Student: A glycine, with no side chain at all, lies on a helix in the middle of this site. The target is an anti-sigma factor antagonist from Chloracidobacterium, possibly just one domain, and the binder is a 78-residue minibinder.

Target: MTITERTKDGIAILELQGSILLGNGDTLLREHVSRLLAQGSRGVVFNLAGVPYVDSSGLGEIVRAMTSIKRAGGRLKLASPSRRLVDILNITKLSSILETYDTEEAAVASFQAAS

Starting binder: QDLIARIIELLFLLHVALKSGDEDAFEKHAEEVAEAIEEFEEKEDDGELVEFFYENLEELKEKFREKRFKERRRRRNR

This is the structural model for those sequences.
Amino acid sequence: MTITERTKDGIAILELQGSILLGNGDTLLREHVSRLLAQGSRGVVFNLAGVPYVDSSGLGEIVRAMTSIKRAGGRLKLASPSRRLVDILNITKLSSILETYDTEEAAVASFQAAS
Amino acid sequence: QDLIARIIELLFLLHVALKSGDEDAFEKHAEEVAEAIEEFEEKEDDGELVEFFYENLEELKEKFREKRFKERRRRRNR
């Protein structure tokens, strides 16, 4: 898995590419989130358009990232999740604590609408 | 050990057991997830996430009890 950092309209964007699997993305994602928070970012989007598969380890890291960002006073939003991921989020009730948007643009725009 | 990942996996397995009607699998996984949530609560300071996990488990248990009650009632009434 690879991660690309971008900034758009003051929102930090992590573009994830490849499958989030056990032992392949947990440290990397944590390091990127920690760095963003240390830099003062509080609005964060994970762009999942390049992520065809997420196992329970990957979901666990997304939830851990959400709690870390929330503790810092920020908000995590997910963009472009696969249909399979949306189904899993609904089954596990994670859709109640993880906000999802069809596109990165919609997710970024949602931060402005809230203010 | 990634307890959040284990809890999510077990909650998914509970959902599968509920849909298939596999009572033994449901009861086994319900015990396993309760233990994992308890361990998470001891190791992590995240009461909101703990409450989310317990509420999810309780909802699945209630659905399982309702399914068993309806099945027993149909047999008894006919």

Tutor: That glycine is the target's G60, and the binder's first and third helices face the surrounding surface. Every structure and outcome here comes from prediction, with no binding measured.

Student: The first mutant is F52Y. In the binder's third helix, F52 rests against target K93, L94 and I97. What does adding a hydroxyl do?

Tutor: The modelled interaction gets weaker. Tyrosine keeps those contacts and adds a hydrogen bond to the backbone of target T92. Perhaps that bond does not repay the cost of taking a hydroxyl out of water. F52 stays.

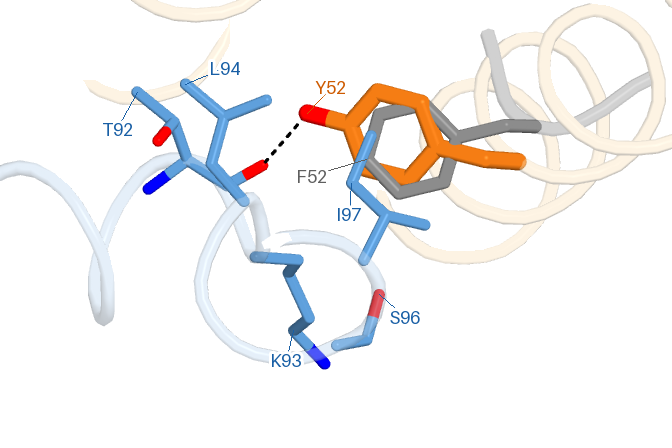
F52Y beside target T92, K93, L94, S96 and I97, with the old side chain gray, the new one orange and target residues blue. These views use one predicted model apiece and draw its polar contacts as dashes; the text counts only contacts that most of the models share.

Student: E51R reverses the charge next door, where the glutamate has no lasting contact with the target.

Tutor: It is predicted to be tolerated, with no real gain. Arginine finds no steady partner either, so the starting design remains the running best.

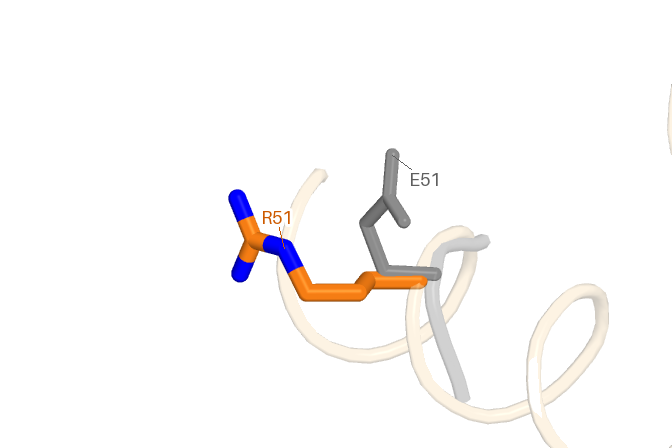
E51R, with no target residue near enough to draw.

Student: What about F12L, in the first helix? That phenylalanine leans on target I91.

Tutor: This mutant comes out ahead in the prediction and becomes the running best. Leucine lies against target T92 instead, and binder I8 picks up a contact with target S56. A smaller nonpolar side chain may let the helix settle more snugly.

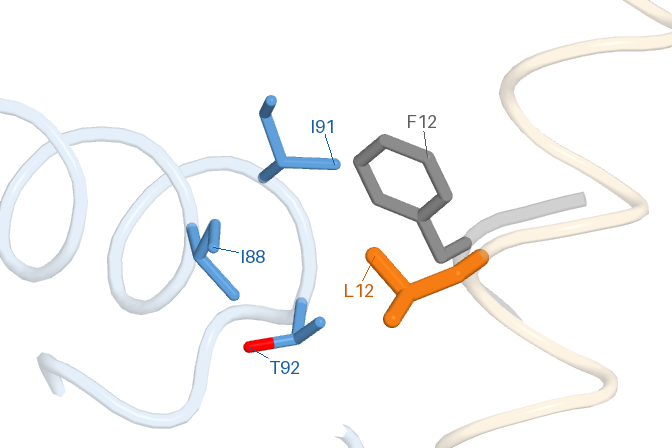
F12L with target I88, I91 and T92.

Student: Next is D45F/E48D/N56Y. D45 makes a backbone hydrogen bond with target R71, and E48 a salt bridge with target K70. N56 bonds to the target's T92 backbone and touches its K93.

Tutor: The prediction is essentially level, so none is kept. The R71 bond and the K70 bridge both survive. Y56 bonds to the backbone of target I91 and lies against T92 and K93. Similar contacts may explain the similar result, though opposing effects could also cancel.

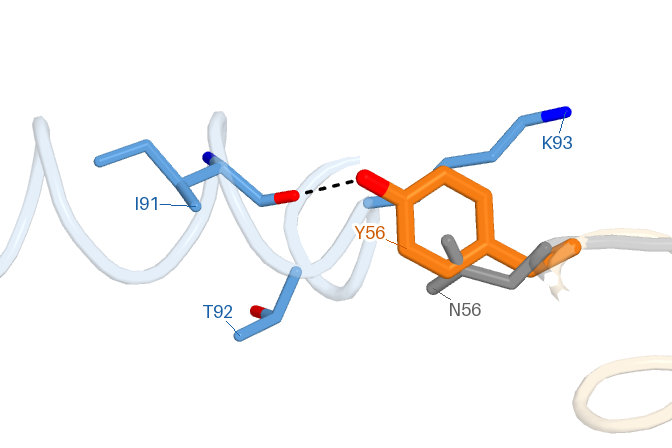
N56Y with target I91, T92 and K93.

Student: And I4V/A5L/I8K, all in the first helix? I4 covers target G60, V63 and R64, A5 only grazes target S56, S57 and G60, and I8 sits against target S56, L59 and L94.

Tutor: That mutant is far less likely to bind, by the model, and it has no reliable placement on the target. Putting a charge against two leucines is a plausible cause, but three simultaneous substitutions leave the blame unassigned. All are dropped.

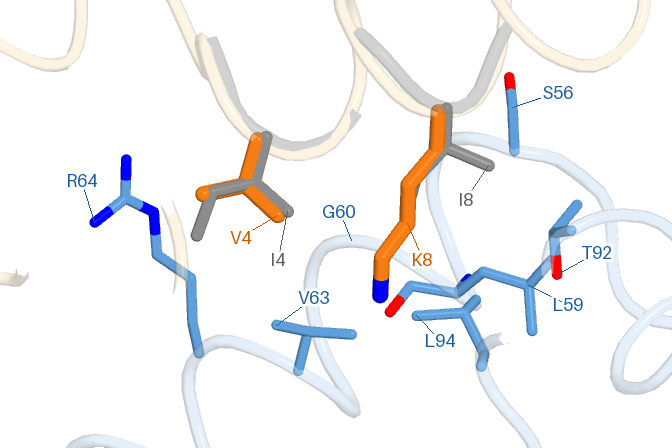
I8K and I4V, overlaid on the earlier design's pose, with target S56, L59, G60, V63, R64, T92 and L94.

Student: I8P/F40L/L49R replaces the same isoleucine. It also changes F40, in the second helix, which brushes target R64, and L49, in the third, which rests on target V63.

Tutor: The combination is predicted to be severely damaging and is discarded. The binder sits differently, with P8 on target V63, R49 against target T92 and K93, and L40 without a steady partner. Proline tends to disrupt helices, and arginine puts charge where a nonpolar contact was, so either could contribute.

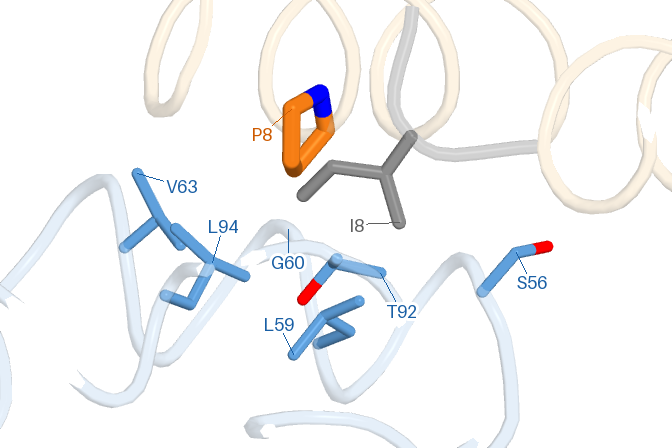
I8P with target S56, L59, G60, V63, T92 and L94.

Student: How does L3F/H15V/L49Y fare? L3 makes no consistent contact, H15 lies against target I91, and L49 against target V63.

Tutor: It falls far behind in the prediction, and the model cannot place it with confidence. Valine may be too short to reach target I91, or tyrosine too bulky for the space by target V63, but neither is isolated. The F12L design remains the running best.

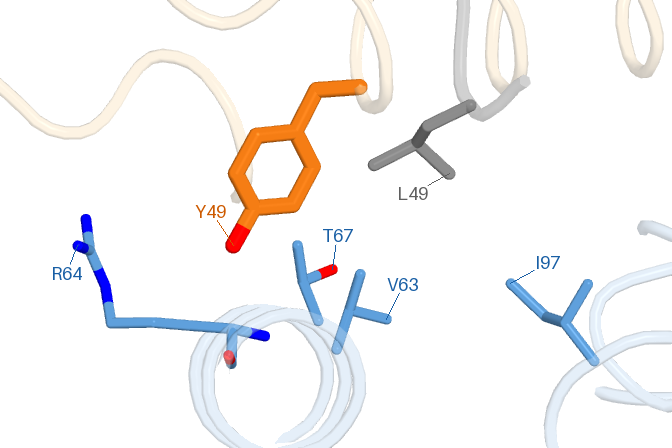
L49Y with target V63, R64, T67 and I97.

Student: Now I4V alone, which takes one carbon from the side chain over target G60, V63 and R64.

Tutor: It is computed to be unfavorable, so I4 stays. Valine still touches G60 and V63 but no longer R64, and binder E44 loses its salt bridge with that arginine. Isoleucine's extra reach may hold the arginine in position. The loss is smaller than with I4V/A5L/I8K, so valine alone does not account for that result.

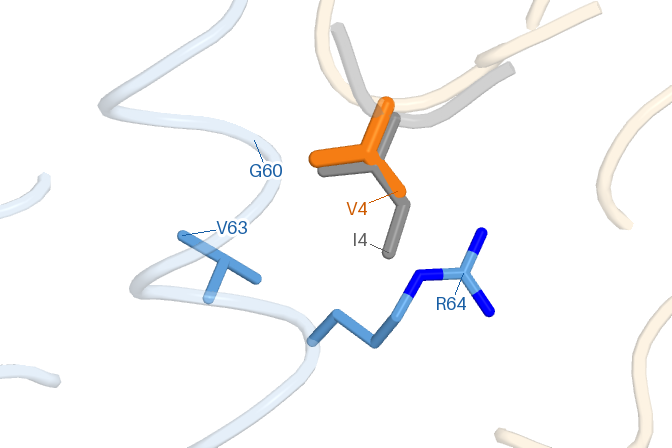
I4V with target G60, V63 and R64.

Student: Then comes I8K/E9T/E44D. I8 contacts target S56, L59 and L94, E9 just skims target S56, and E44, in a loop, pairs with target R64.

Tutor: The modelled interaction gets much weaker, with no dependable pose, and nothing is carried forward. Both mutants containing I8K fare this way, which suggests that lysine suits the leucine patch poorly. It has company each time, though, and here the shorter aspartate might also fail to reach the arginine.

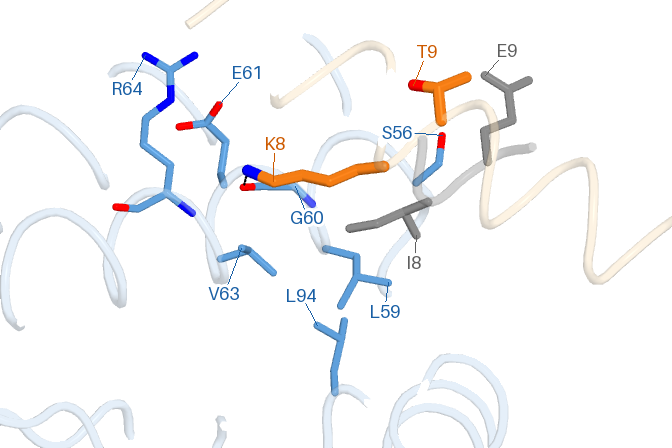
I8K and E9T with target S56, L59, G60, E61, V63, R64 and L94.

Student: What about E9R by itself, given the glutamate's faint contact with target S56?

Tutor: The model sees little difference, and it is not adopted. Arginine grazes the serine just as lightly, so this position at the rim seems to accept either charge.

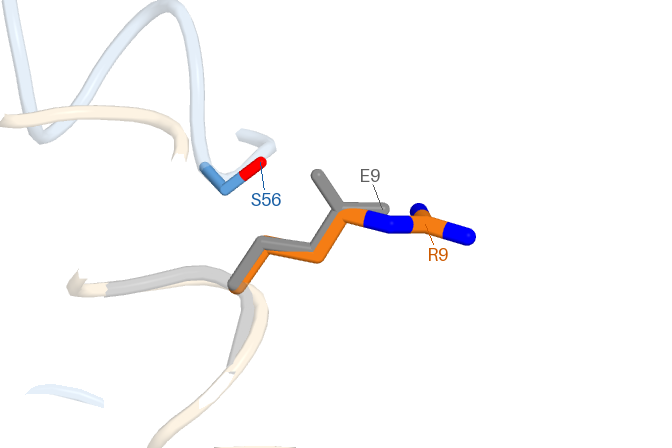
E9R with target S56.

Student: I4F/A5Y/N56W brings in three aromatics. I4 lies over target G60, V63 and R64, A5 is barely in touch with target S56, S57 and G60, and N56 meets target T92 and K93.

Tutor: They are computed to be strongly unfavorable together and are rejected. No trustworthy pose emerges. A glycine lets helices approach closely, so rings at binder positions 4 and 5 may prop them apart, although the tryptophan could also be responsible.

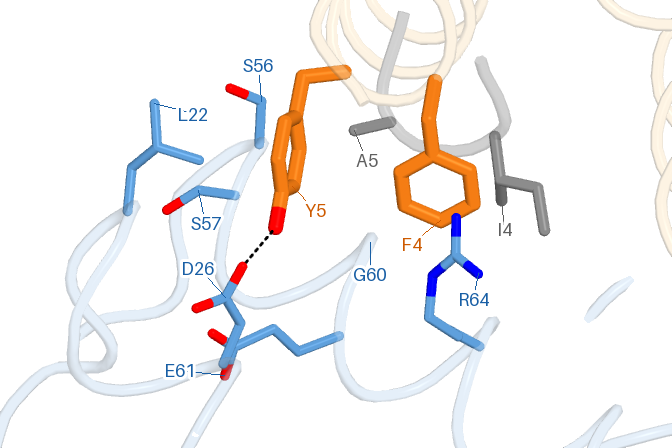
A5Y and I4F with target L22, D26, S56, S57, G60, E61 and R64.

Student: F52K returns to the ring that lies against target K93, L94 and I97.

Tutor: By the model, this mutant is less likely to bind, so F52 remains. Lysine hydrogen-bonds to target S96 and still touches I97, but gives up K93 and L94. Binder L12 gains target I88 and I91, while binder E44 switches from target R64 to R71. Taken with the tyrosine result, this suggests that a fully nonpolar ring is worth more here than an added hydrogen bond.

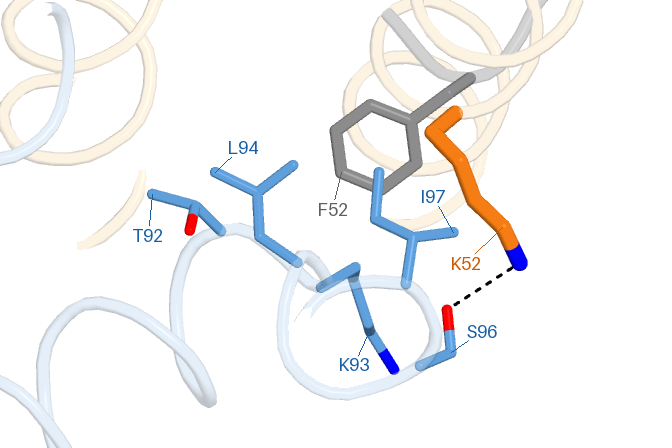
F52K with target T92, K93, L94, S96 and I97.

Student: Next is L11I/E27K/D46N. Neither L11 nor E27 has a steady partner on the target, and D46, in the loop, only lightly touches target T67 and R71.

Tutor: The set is predicted to be advantageous, and all three join F12L in the running best. N46 hydrogen-bonds to target T67, I11 grazes target T92, and K27 stays out of contact. Binder H15 also gains a hydrogen bond to the backbone of target I91. The new bonds could explain the gain, but no single substitution can be credited.

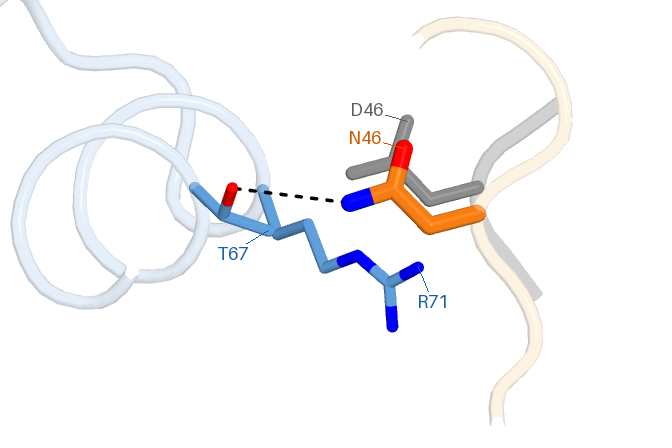
D46N with target T67 and R71.

Student: What does I4V do in this background, where I4 still spans target G60, V63 and R64?

Tutor: It comes out behind in the prediction again and is not kept. Valine holds only G60 and V63, and target R64 also loses its contact with binder D2 and its salt bridge with binder E44. That supports the idea that I4 helps organize the contacts around this arginine.

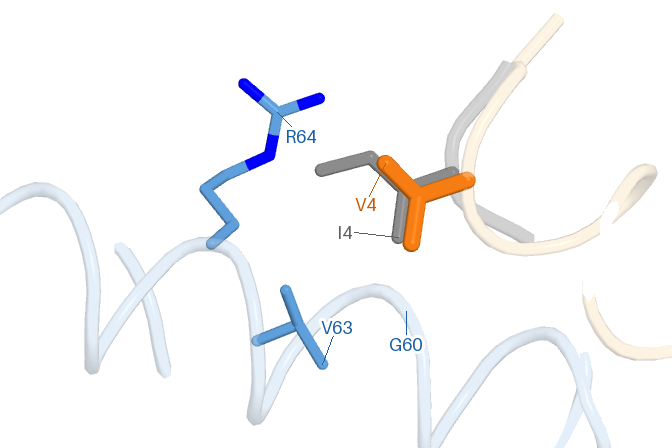
I4V with target G60, V63 and R64.

Student: F69A removes a ring from the third helix, one with no regular target contact.

Tutor: The modelled interaction is about as strong as before, and the running best stands. Alanine makes no steady contact either. That says little about whether the ring helps the binder fold.

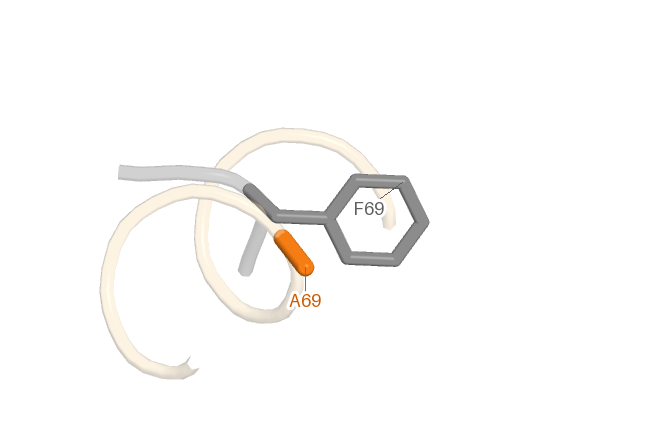
F69A, with no target residue within drawing range.

Student: And E35G, in the second helix, where the glutamate has no stable partner on the target?

Tutor: It is computed to be roughly neutral and is left out. Glycine usually destabilizes helices, but no clear cost shows at this position, which still makes no lasting contact.

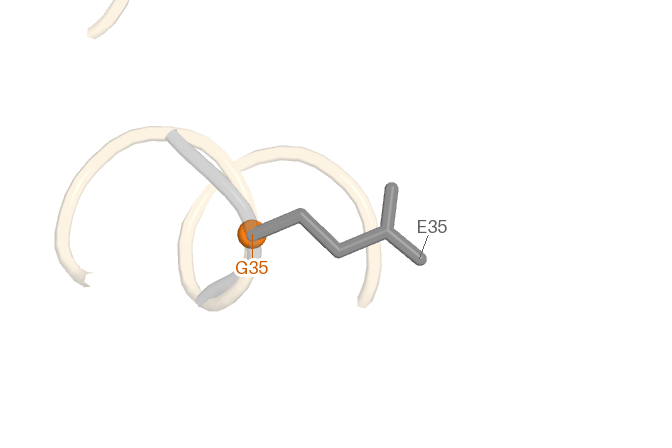
E35G, with no target residue close by.

Student: What of I4V/E9R/R74L? I4 sits on target G60, V63 and R64, E9 brushes target S56, and R74 has no steady contact.

Tutor: The modelled interaction gets weaker, so these are dropped. V4 again misses target R64, R9 only skims target S56, and L74 finds no partner. I4V is the likeliest cause, since it falls behind alone in this background, while E9R alone changes little in the earlier one.

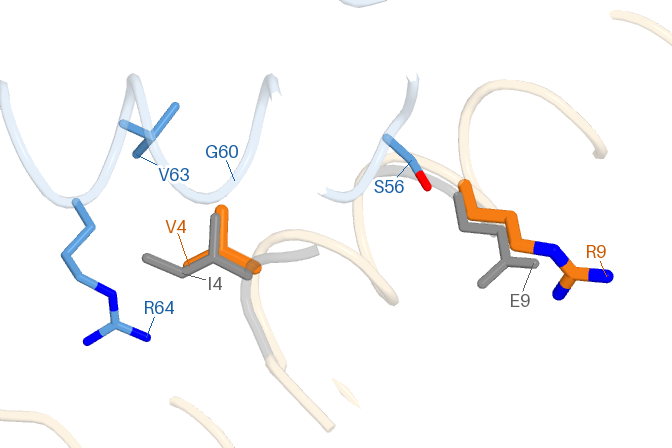
I4V and E9R with target S56, G60, V63 and R64.

Student: Which design is best overall, and what does this target want?

Tutor: The best is L11I/F12L/E27K/D46N, which comes out ahead of the start and has a confidently predicted interface.

Final binder: QDLIARIIELILLLHVALKSGDEDAFKKHAEEVAEAIEEFEEKEDNGELVEFFYENLEELKEKFREKRFKERRRRRNR

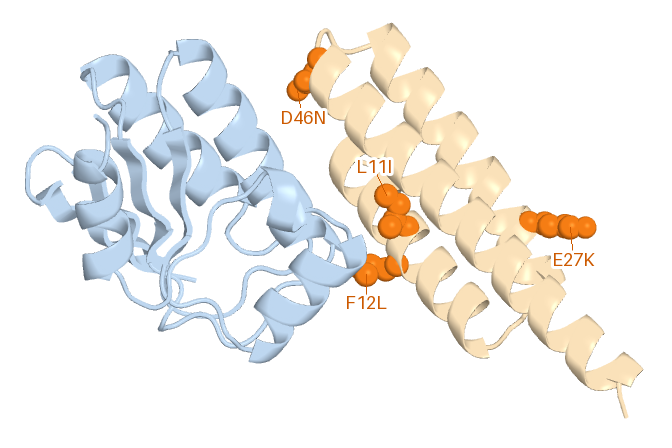
The whole final complex, with the target pale blue, the binder pale orange and side chains that differ from the start as orange spheres.

Tutor: The predictions favor a closely fitted nonpolar center. They prefer isoleucine to valine at binder position 4, over target G60, V63 and R64, and phenylalanine to tyrosine or lysine at 52, against target K93, L94 and I97. At 12, by target T92, leucine does better than phenylalanine. Binder I8 on target L59 and L94, and binder L49 on target V63, also look worth keeping, though that evidence comes only from combined substitutions.

Around this center, the favored design has polar partners. Binder D2 and E44 pair with target R64, binder E48 with target K70, and binder E59 with target K93. Binder N46 hydrogen-bonds to target T67, binder D45 makes a backbone bond with target R71, and binder H15 and N56 bond to the target backbone at I91 and T92. Most of these are not tested individually.

The predictions argue against shortening I4 or adding polarity at 52 and, less certainly, against charge or proline at 8, charge or bulk at 49, and large rings facing the target's glycine. The substitutions tried alone at binder positions 9, 35, 51 and 69 barely move the predicted interaction.